# A nanobody against an arsenate reductase family protein

The starting design is a 112-residue nanobody that sits with all three CDR loops and part of its framework against an arsenate reductase family protein from a Myxococcales bacterium.

Target sequence: MITLYGIPNCGSVKKAKDWLKDKGIDFQEVNWKKRPITRSEMSRFVEVKGLDVILNRRGMTWRKLGLKDQNLSPGELLDQLLEHQGLMKRPVIDKGGALIVGYDADAYEDFF

Starting nanobody: EVQLVESGGGLVQAGGSLRLSCVASGIPLEDDELAWYRQPPGNERDWVATIDGDDTLYADSVKGRFTVSRDNAKNTLYLQMNSLEPEDTATYYCWDNDFDIWGQGTLVTVSS

Structure prediction before any mutation:
């Protein structure tokens, strides 16, 4: 089962979905604005890929929250991710437990 | 492929104005979170401004003087720079958060 996590009004998410459709790959889509990513799911994303991959430290949400200067622990950063899921890089695609983050057509050729 | 190309840099006197452009190819910019960064000579690349949808954010050093905007019909990100100071001298880069890609940069030199 392939599951894509993201939001629909995002260029990288649209590109990833188009790539999957063009390759004839079936997937389930999770729009985290309609169904928030659970603590279990987010914890697993962080465990598999690490905070540096999952967390968008250059994004609008990160800057609006002023998190750079707060010196938060990994646990506190996970809490922030769960509360403000726009902090997560997008999309996150789960293929049978393996994850790929963001859109990269070359990496996708190898991953799928 | 998504490609970003900056233009509009040059030499300008202090107090002057300049408008930078960043033209994207390969994907529409309208759904992406976009930013401007700058790298002063001999220094690290610093964040300048971000636009995501109708939301904008600015670094304190440029707030009130710089305006980031987007023209979806031309697939172009803009940075309007007013009241320029010698400290604004830098190579300016556009960045697309959705694809984590950078332009090649355009040099702005502000003379006293």
């Amino acid at each position: 089962m392939i599951t894509l996590y993201g939001i629909p009004n995002c260029g990288s998410v649209k590109k990833a979905k188009d790539w999957l459709k063009d390759k004839g790959i079936d997937f389930q889509e999770v729009n985290w604005k309609k169904r928030p990513i659970t603590r279990s799911e987010m914890s697993r994303f962080v465990e598999v890929k690490g905070l540096d991959v999952i967390l968008n430290r250059r994004g609008m949400t990160w800057r609006k929250l002023g998190l750079k200067d707060q010196n938060l622990s990994p646990g506190e950063l996970l809490d922030q991710l769960l509360e403000h899921q726009g902090l997560m890089k997008r999309p996150v695609i789960d293929k049978g437990g393996a994850l790929i983050v963001g859109y990269d057509a070359d990496a996708y050729e190898d991953f799928f | 492929e998504v490609q970003l190309v900056e233009s509009g840099g040059g030499l300008v006197q202090a107090g002057g104005s300049l408008r930078l452009s960043c033209v994207a190819s390969g994907i529409p910019l309208e759904d992406d979170e976009l930013a401007w960064y700058r790298q002063p000579p001999g220094n690290e690349r610093d964040w300048v401004a971000t636009i995501d949808g109708d939301d904008t954010l600015y670094a304190d050093s440029v707030k009130g003087r710089f305006t980031v905007s987007r023209d979806n019909a031309k697939n172009t990100l803009y940075l309007q720079m007013n009241s320029l100071e010698p400290e604004d001298t830098a190579t300016y880069y556009c960045w697309d958060n959705d694809f984590d890609i950078w332009g090649q940069g355009t040099l702005v030199t502000v003379s006293s």

Residues are numbered sequentially along each chain, not by an antibody scheme. The nanobody's CDR1 reaches target Gly11, Lys14, Gly59 and Met60. CDR2 and the framework cover a helical patch formed by target Met60, Arg63 and Lys64. In CDR3, Phe99 lies against target Gly11, Ser12, Lys15 and Tyr103, while Asp98 and Asp100 form salt bridges with target Arg90 and Arg58, respectively.

All structures and effects here come from computation, and none was measured in an experiment. Each variant is made from, and compared with, the best design so far, called the template.

## CDR2 and the surface around target Met60

What happens on swapping aspartate 52 to tyrosine? The nanobody's Asp52, in CDR2, only grazes target Met60. The swap is predicted to weaken binding, and the starting design remains the template. Tyr52 rests against target Met60 and Arg90 and hydrogen-bonds to the arginine, so the contacts do not explain the loss.

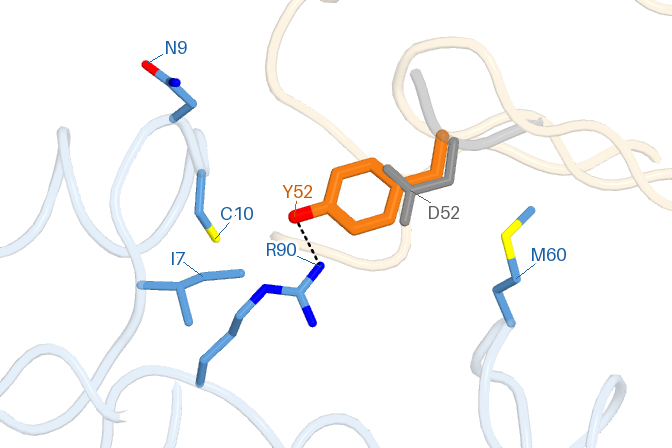
Aspartate 52 to tyrosine near target Met60 and Arg90, with the old side chain gray, the new one orange and target residues blue. Each close-up shows one of several predicted models, with close polar atoms joined by dashes; the text counts only contacts that most of the models share.

What about glutamate 33 to arginine, aspartate 55 to glutamine and aspartate 98 to tryptophan together? In the nanobody, Glu33 touches target Gly59 and Met60 and hydrogen-bonds to the Met60 backbone. Asp55 pairs with target Lys64, and Asp98 pairs with target Arg90 while also contacting Cys10, Gly11 and Ser12. Predicted binding is much weaker, and the swaps are dropped. No reliable placement emerges for this variant. Trading three acids for neutral or positive side chains probably suits this basic surface poorly, though no single swap can be blamed.

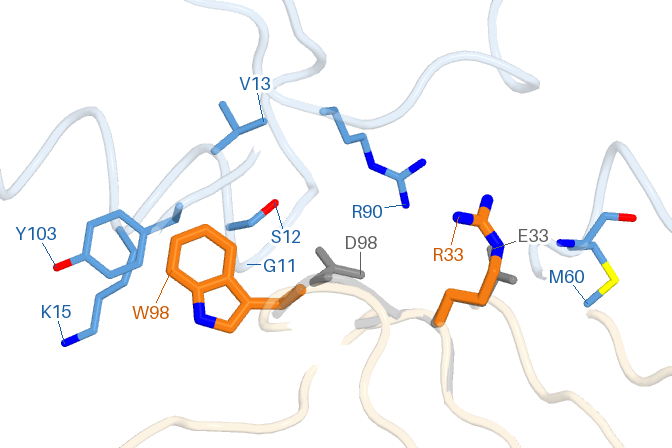
Aspartate 98 to tryptophan and glutamate 33 to arginine, laid onto the template's pose near target Gly11, Ser12, Met60 and Arg90.

How does leucine 57 to glycine fare? Leu57, in CDR2, nestles against target Met60, Arg63 and Lys64. This swap is predicted to impair binding severely and is not kept. The nanobody no longer has a dependable modelled position. Leucine likely supplies important nonpolar contact with the methionine and the hydrocarbon stems of the basic residues, which glycine cannot offer.

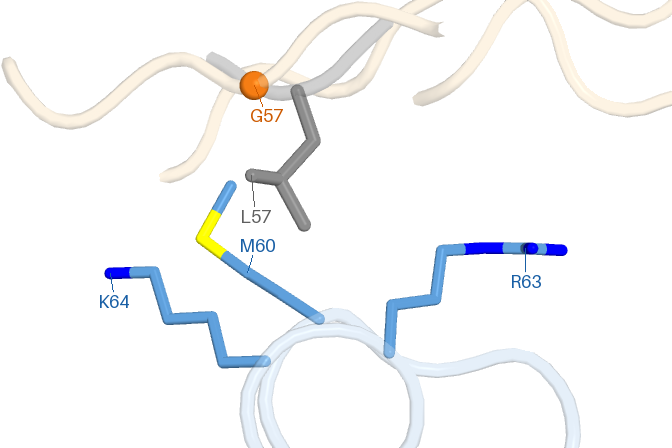
Leucine 57 to glycine beside target Met60, Arg63 and Lys64.

What follows from aspartate 52 to leucine with aspartate 54 to glutamate? In CDR2, Asp52 skims target Met60 and Asp54 has no lasting contact. Predicted binding is weaker, so the template stands. Leu52 settles against target Met60, while Glu54 stays clear. Extra nonpolar contact at position 52 seems insufficient here.

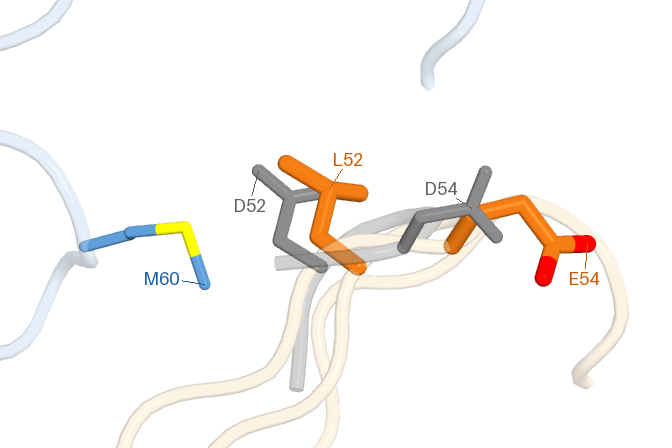
Aspartate 52 to leucine and aspartate 54 to glutamate, with target Met60.

## CDR1 and CDR3 by target Gly11 and Arg58

What do aspartate 32 to glutamate and tryptophan 95 to tyrosine do together? Asp32, in CDR1, hydrogen-bonds to the backbone of target Gly11, and Trp95, in CDR3, leans on target Arg58. The pair is predicted to strengthen binding greatly, and this variant becomes the template. Both new residues keep those contacts. The nanobody's Asn97 and Trp102 now also touch target Arg58, while its Asp98 loses a hydrogen bond to target Gly11. The longer glutamate may reach the backbone more comfortably, or the smaller ring may let its neighbors close in; this variant cannot separate the two.

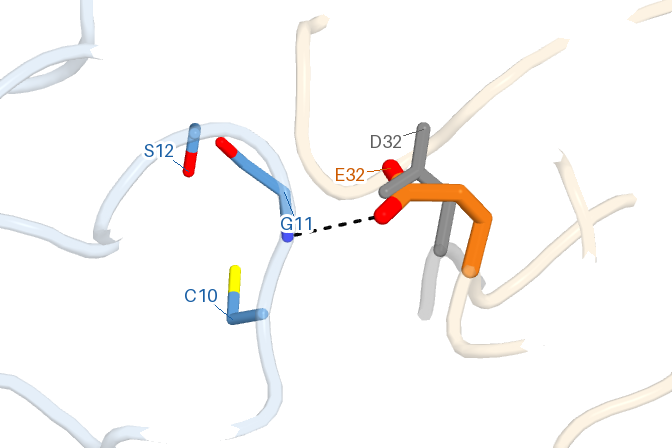
Aspartate 32 to glutamate beside target Cys10, Gly11 and Ser12.

Does glutamate 33 to glutamine make a difference? Glu33, in CDR1, lies against target Gly59 and Met60 and bonds to the Met60 backbone. Predicted binding is essentially unchanged, and the template stays. Gln33 keeps the hydrogen bond but loses the close packing, while the nanobody's Asp52 makes fuller contact with target Met60. The bond apparently needs no charge.

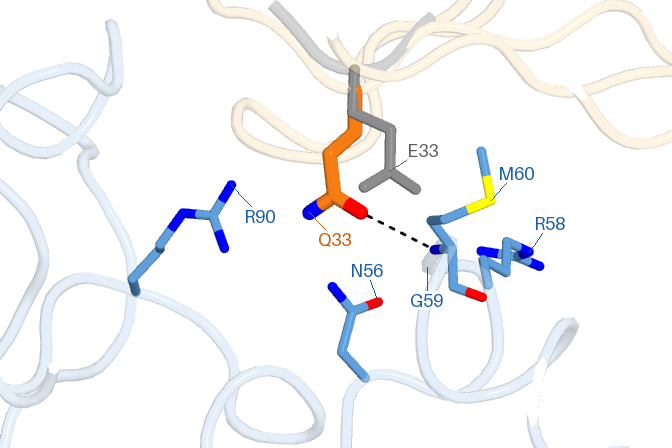
Glutamate 33 to glutamine near target Gly59 and Met60.

What comes of glutamate 32 to aspartate, tyrosine 95 to tryptophan and phenylalanine 99 to leucine? The nanobody's Glu32 bonds to target Gly11, its Tyr95 meets target Arg58, and its Phe99 covers target Gly11, Ser12, Lys15 and Tyr103. The combination is predicted to weaken binding sharply and is set aside. Asp32 and Trp95 hold their partners, but Leu99 reaches only target Ser12 and Lys15. The nanobody's Asn97 and Trp102 leave target Arg58, and its Asp55 leaves target Met60. Losing the broad ring may hurt, but the other two swaps undo the earlier gain and could account for the drop themselves.

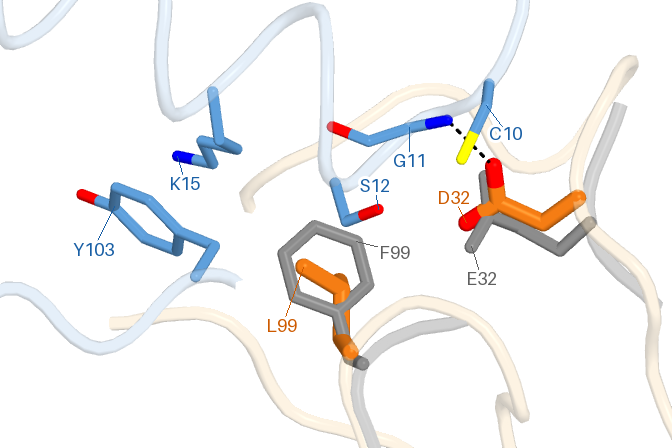
Phenylalanine 99 to leucine and glutamate 32 to aspartate near target Gly11, Ser12, Lys15 and Tyr103.

And glutamate 33 to glutamine with tyrosine 95 to tryptophan? The nanobody's Glu33 contacts target Gly59 and Met60, and its Tyr95 contacts target Arg58. Predicted binding stays about level, and neither swap is adopted. Both new residues preserve these contacts, with small rearrangements nearby. Since either ring seems to serve at position 95, Glu32 is the likelier source of the earlier gain.

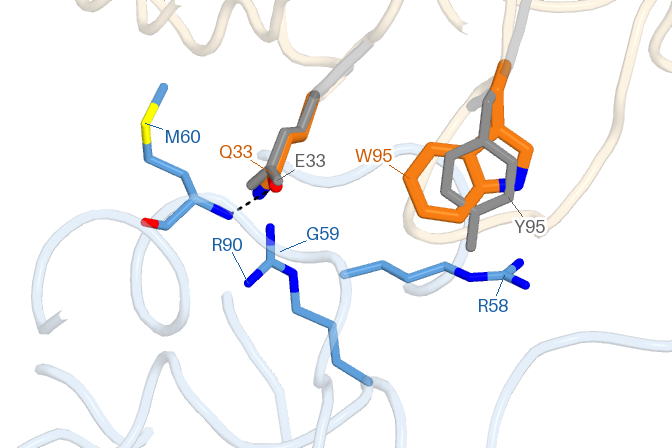
Glutamate 33 to glutamine and tyrosine 95 to tryptophan near target Arg58, Gly59 and Met60.

## The loops facing target Arg90 and Lys15

What is the effect of aspartate 52 to tyrosine, aspartate 54 to glutamate and tyrosine 95 to tryptophan? The nanobody's Asp52 brushes target Met60, its Asp54 has no regular partner, and its Tyr95 rests on target Arg58. Predicted binding is stronger, and all three swaps join Glu32 in the new template. Tyr52 lies against target Met60 and hydrogen-bonds to Arg90, Trp95 stays on target Arg58, and Glu54 remains free. The nanobody's Asp55 and Asp98 fit more closely against target Lys64 and Arg90, although some other CDR3 contacts lapse. Tyr52 alone was unfavorable in the starting design, so any benefit from it seems to depend on its surroundings.

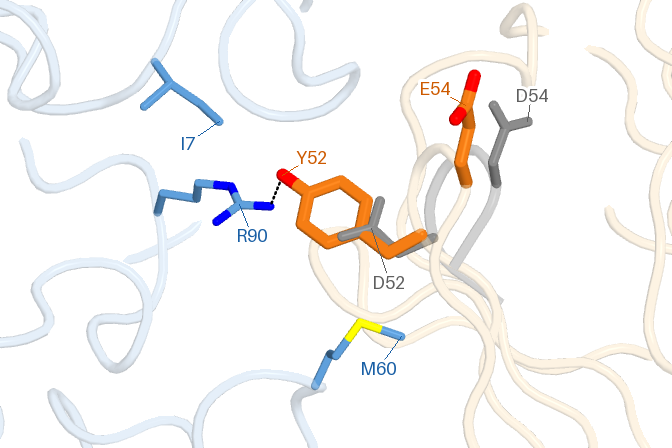
Aspartate 52 to tyrosine and aspartate 54 to glutamate, with target Ile7, Met60 and Arg90.

How does isoleucine 27 to aspartate turn out? Ile27, in CDR1, makes only glancing contact with target Lys15. The swap is predicted to impair binding heavily and is discarded. Asp27 forms a salt bridge with that lysine, and the nanobody's Asp98 gains hydrogen bonds to target Gly11 and Ser12. However, its Gly26, Glu32 and Tyr52 lose theirs to target Lys15, Gly11 and Arg90, respectively. Isoleucine may help hold CDR1 in shape, a role worth more than the new charge pair.

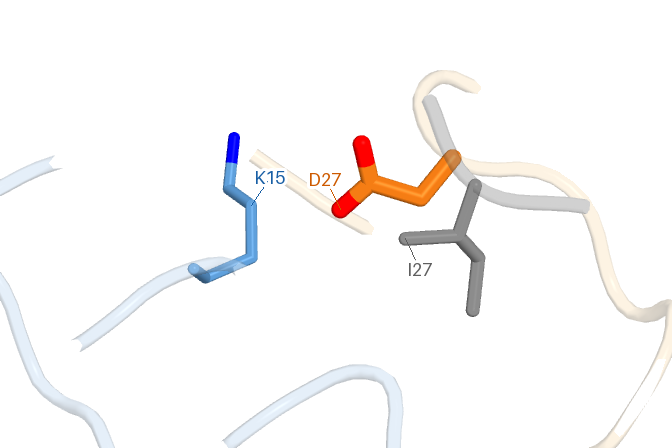
Isoleucine 27 to aspartate beside target Lys15.

What if the swaps are glutamate 33 to glutamine, tyrosine 52 to asparagine and aspartate 98 to tryptophan? The nanobody's Glu33 meets target Gly59 and Met60, its Tyr52 meets target Met60 and Arg90, and its Asp98 touches target Cys10 and pairs with Arg90. Predicted binding is far weaker, leaving the template in place. Gln33 keeps its contacts, Asn52 retains only target Met60, and Trp98 lies against target Cys10 and Arg90, with a backbone bond to Ser12. Target Arg90 thus loses both its hydrogen bond and its salt bridge, a plausible cause.

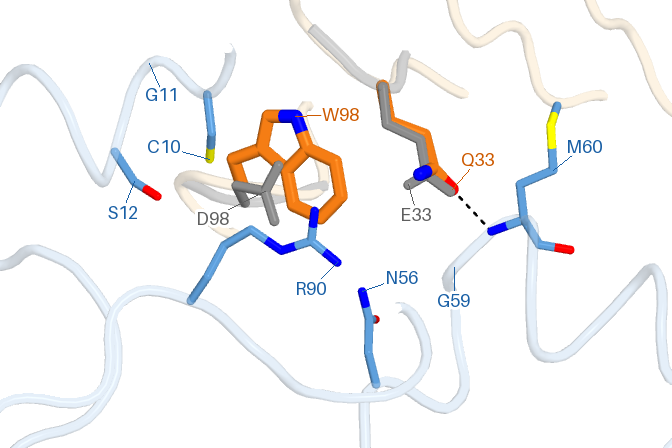
Aspartate 98 to tryptophan and glutamate 33 to glutamine near target Cys10, Ser12, Met60 and Arg90.

Where do proline 28 to threonine, tyrosine 52 to aspartate and aspartate 55 to glutamate lead? The nanobody's Pro28 has no stable target contact, its Tyr52 engages target Met60 and Arg90, and its Asp55 touches target Met60 and pairs with Lys64. The set is predicted to weaken binding and is not carried forward. Thr28 stays free and Glu55 keeps the old contacts, but Asp52 hardly reaches target Met60 and misses Arg90. That shorter reach may matter, though the other swaps could contribute.

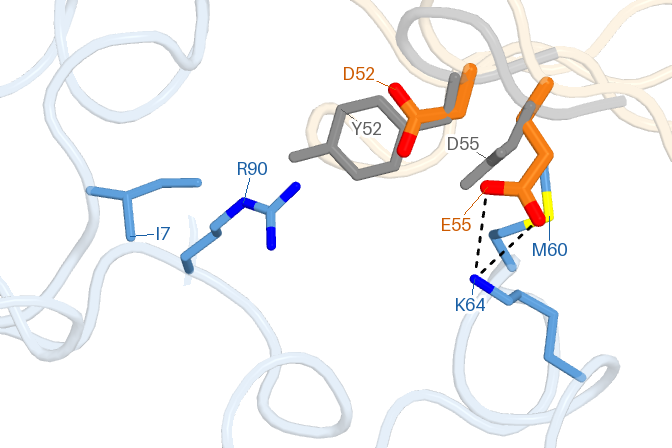
Aspartate 55 to glutamate and tyrosine 52 to aspartate near target Met60, Lys64 and Arg90.

## Around target Gly59, Met60 and Lys64

What does glutamate 33 to glutamine do in the present template? The nanobody's Glu33 still rests against target Gly59 and Met60, bonding to the Met60 backbone. The swap is predicted to improve binding, and Gln33 enters the template. It keeps only the hydrogen bond, so the contacts do not explain the gain. A neutral amide may be easier to bury, but its earlier lack of effect suggests that any advantage depends on the neighboring residues.

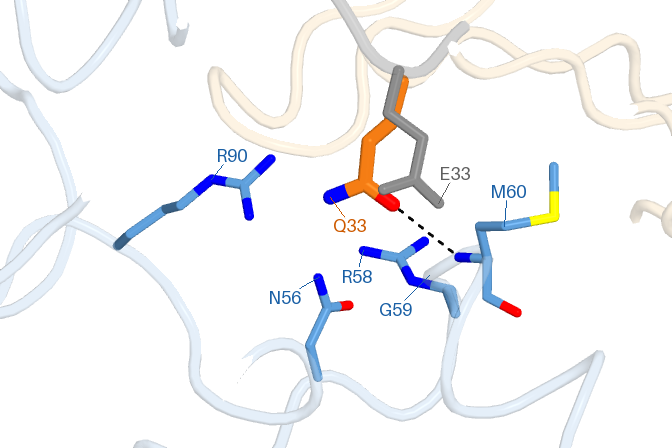
Glutamate 33 to glutamine beside target Gly59, Met60 and Arg90.

Does isoleucine 51 to valine matter? Ile51, in CDR2, scarcely contacts target Met60. Predicted binding is much weaker, and isoleucine stays. Val51 is just as marginal, and the nanobody's Gln33 even gains contact with target Gly59 and Met60. The interface offers no explanation; the larger side chain may support CDR2 from within.

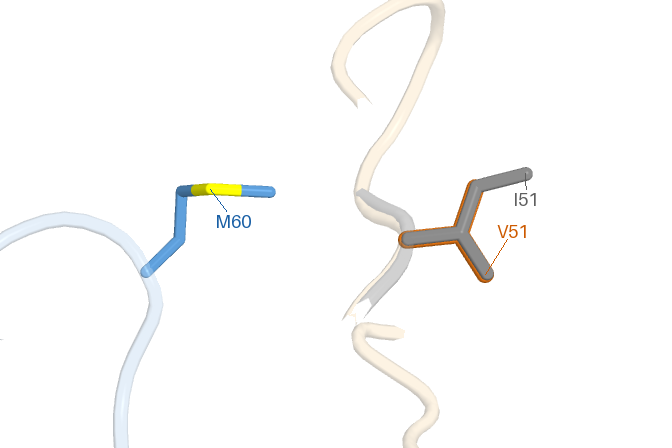
Isoleucine 51 to valine near target Met60.

What about glutamate 32 to aspartate with aspartate 55 to glutamate? The nanobody's Glu32 bonds to target Gly11, and its Asp55 touches target Met60 and pairs with Lys64. These swaps are predicted to impair binding greatly, and neither is kept. Both new residues retain their partners and the nanobody's Asp31 gains target Cys10, but its Thr50 slips off target Met60 and its Asp98 fits less closely against target Arg90. Side-chain length seems to matter even with charge preserved, consistent with the earlier hint favoring Glu32.

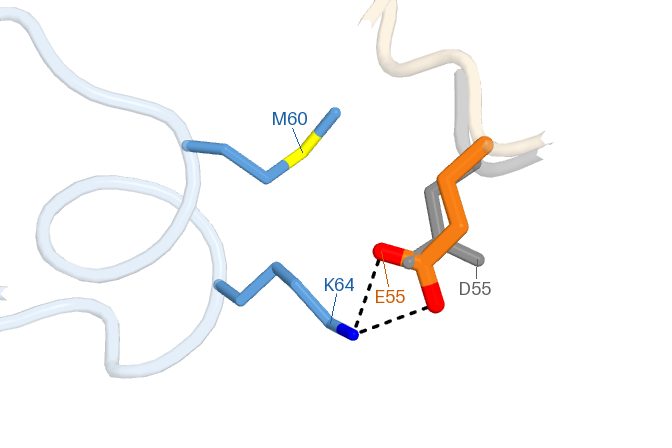
Aspartate 55 to glutamate beside target Met60 and Lys64.

How does tyrosine 52 to glutamate compare? Tyr52, in CDR2, lies against target Met60 and hydrogen-bonds to Arg90. Predicted binding is about the same, so tyrosine remains. Glu52 also touches target Met60 and forms a salt bridge with Arg90. In this template, either side chain appears long and polar enough to serve both partners.

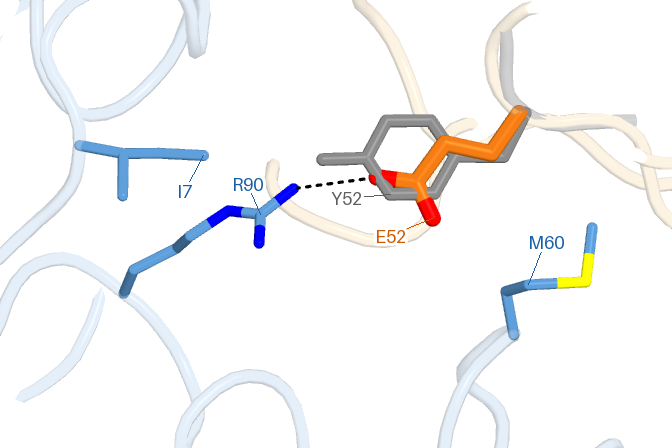
Tyrosine 52 to glutamate near target Ile7, Met60 and Arg90.

## CDR1 and its partners across the interface

What results from aspartate 31 to leucine and tryptophan 95 to glutamate? Asp31, in CDR1, now sits against target Asn9, and Trp95, in CDR3, against target Arg58. Predicted binding is far weaker, and the template is retained. The nanobody shifts on the target, and neither new residue finds a lasting partner. An acid may be a poor substitute for a ring that can lie flat against arginine, though the loss of Asp31 could matter as much.

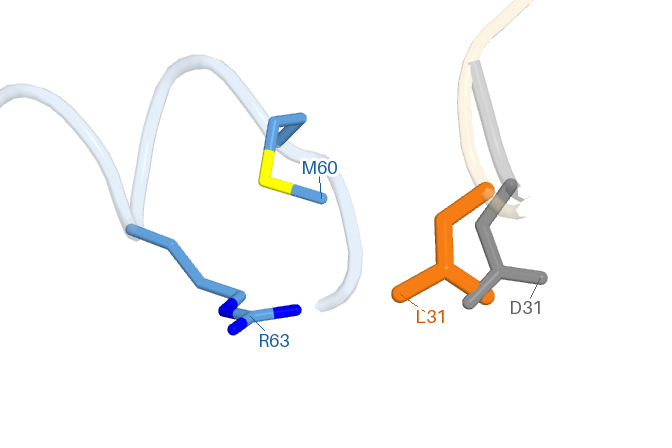
Aspartate 31 to leucine, with the template laid onto the variant's pose and target Met60 and Arg63 drawn.

What happens with glutamine 33 to glutamate and tyrosine 52 to leucine? The nanobody's Gln33 bonds to the backbone of target Met60, and its Tyr52 contacts target Met60 and Arg90. The pair is predicted to weaken binding and is left out. Glu33 keeps the bond and regains packing with target Gly59 and Met60, while Leu52 touches Met60 but cannot hydrogen-bond to Arg90. Restoring Glu33 reverses an earlier gain, so the leucine's share is uncertain.

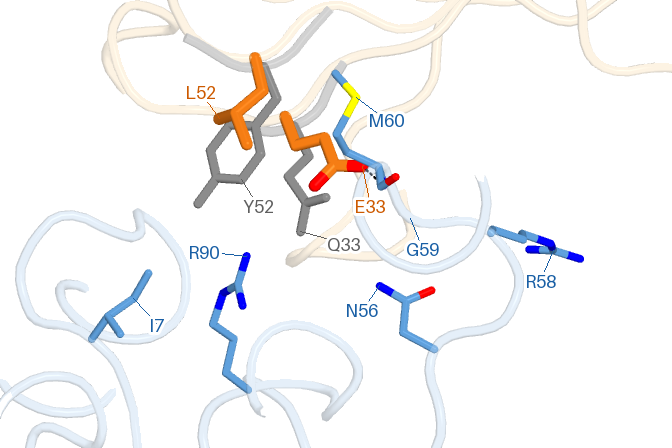
Glutamine 33 to glutamate and tyrosine 52 to leucine near target Gly59, Met60 and Arg90.

## The whole interface

The best design carries four swaps: aspartate 32 to glutamate, glutamate 33 to glutamine, aspartate 52 to tyrosine and aspartate 54 to glutamate. Its interface is modelled with confidence, and its predicted binding is much stronger than the starting design's.

Final nanobody: EVQLVESGGGLVQAGGSLRLSCVASGIPLEDEQLAWYRQPPGNERDWVATIYGEDTLYADSVKGRFTVSRDNAKNTLYLQMNSLEPEDTATYYCWDNDFDIWGQGTLVTVSS

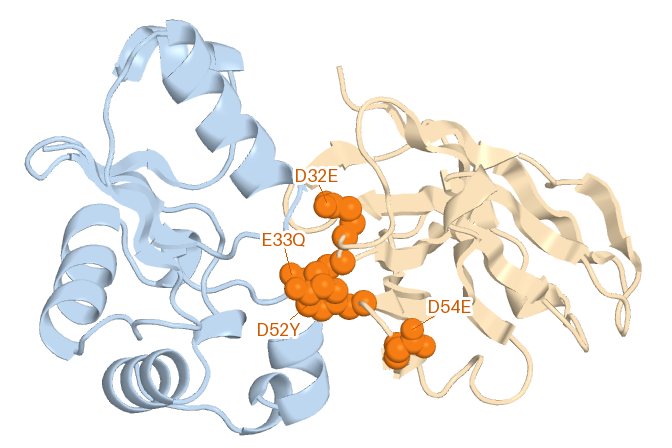
The final complex, with the target pale blue, the nanobody pale orange and the side chains that differ from the start as orange spheres.

What does this target want from a binder? The predictions favor nonpolar cover over target Met60, Arg63 and Lys64, most clearly from the nanobody's Leu57, with Thr50 and Trp47 alongside. They also favor keeping acids opposite the basic residues: Asp55 at target Lys64, Asp98 at target Arg90 and the untested Asp100 at target Arg58. An aromatic ring at nanobody position 95 suits target Arg58, and Phe99 covers the patch from target Gly11 to Tyr103, though neither position was varied alone.

In CDR1, the predictions favor glutamate at 32 for the target Gly11 backbone and, in the final setting, glutamine at 33 for the target Met60 backbone. In that setting, nanobody position 52 does well with a long polar side chain, tyrosine or glutamate, that reaches both target Met60 and Arg90.

The predictions argue against stripping several acids at once, removing the side chain of the nanobody's Leu57, or replacing its Ile27 with aspartate or Ile51 with valine, despite how little those isoleucines touch the target. A new contact, even a salt bridge, does not by itself mean stronger predicted binding.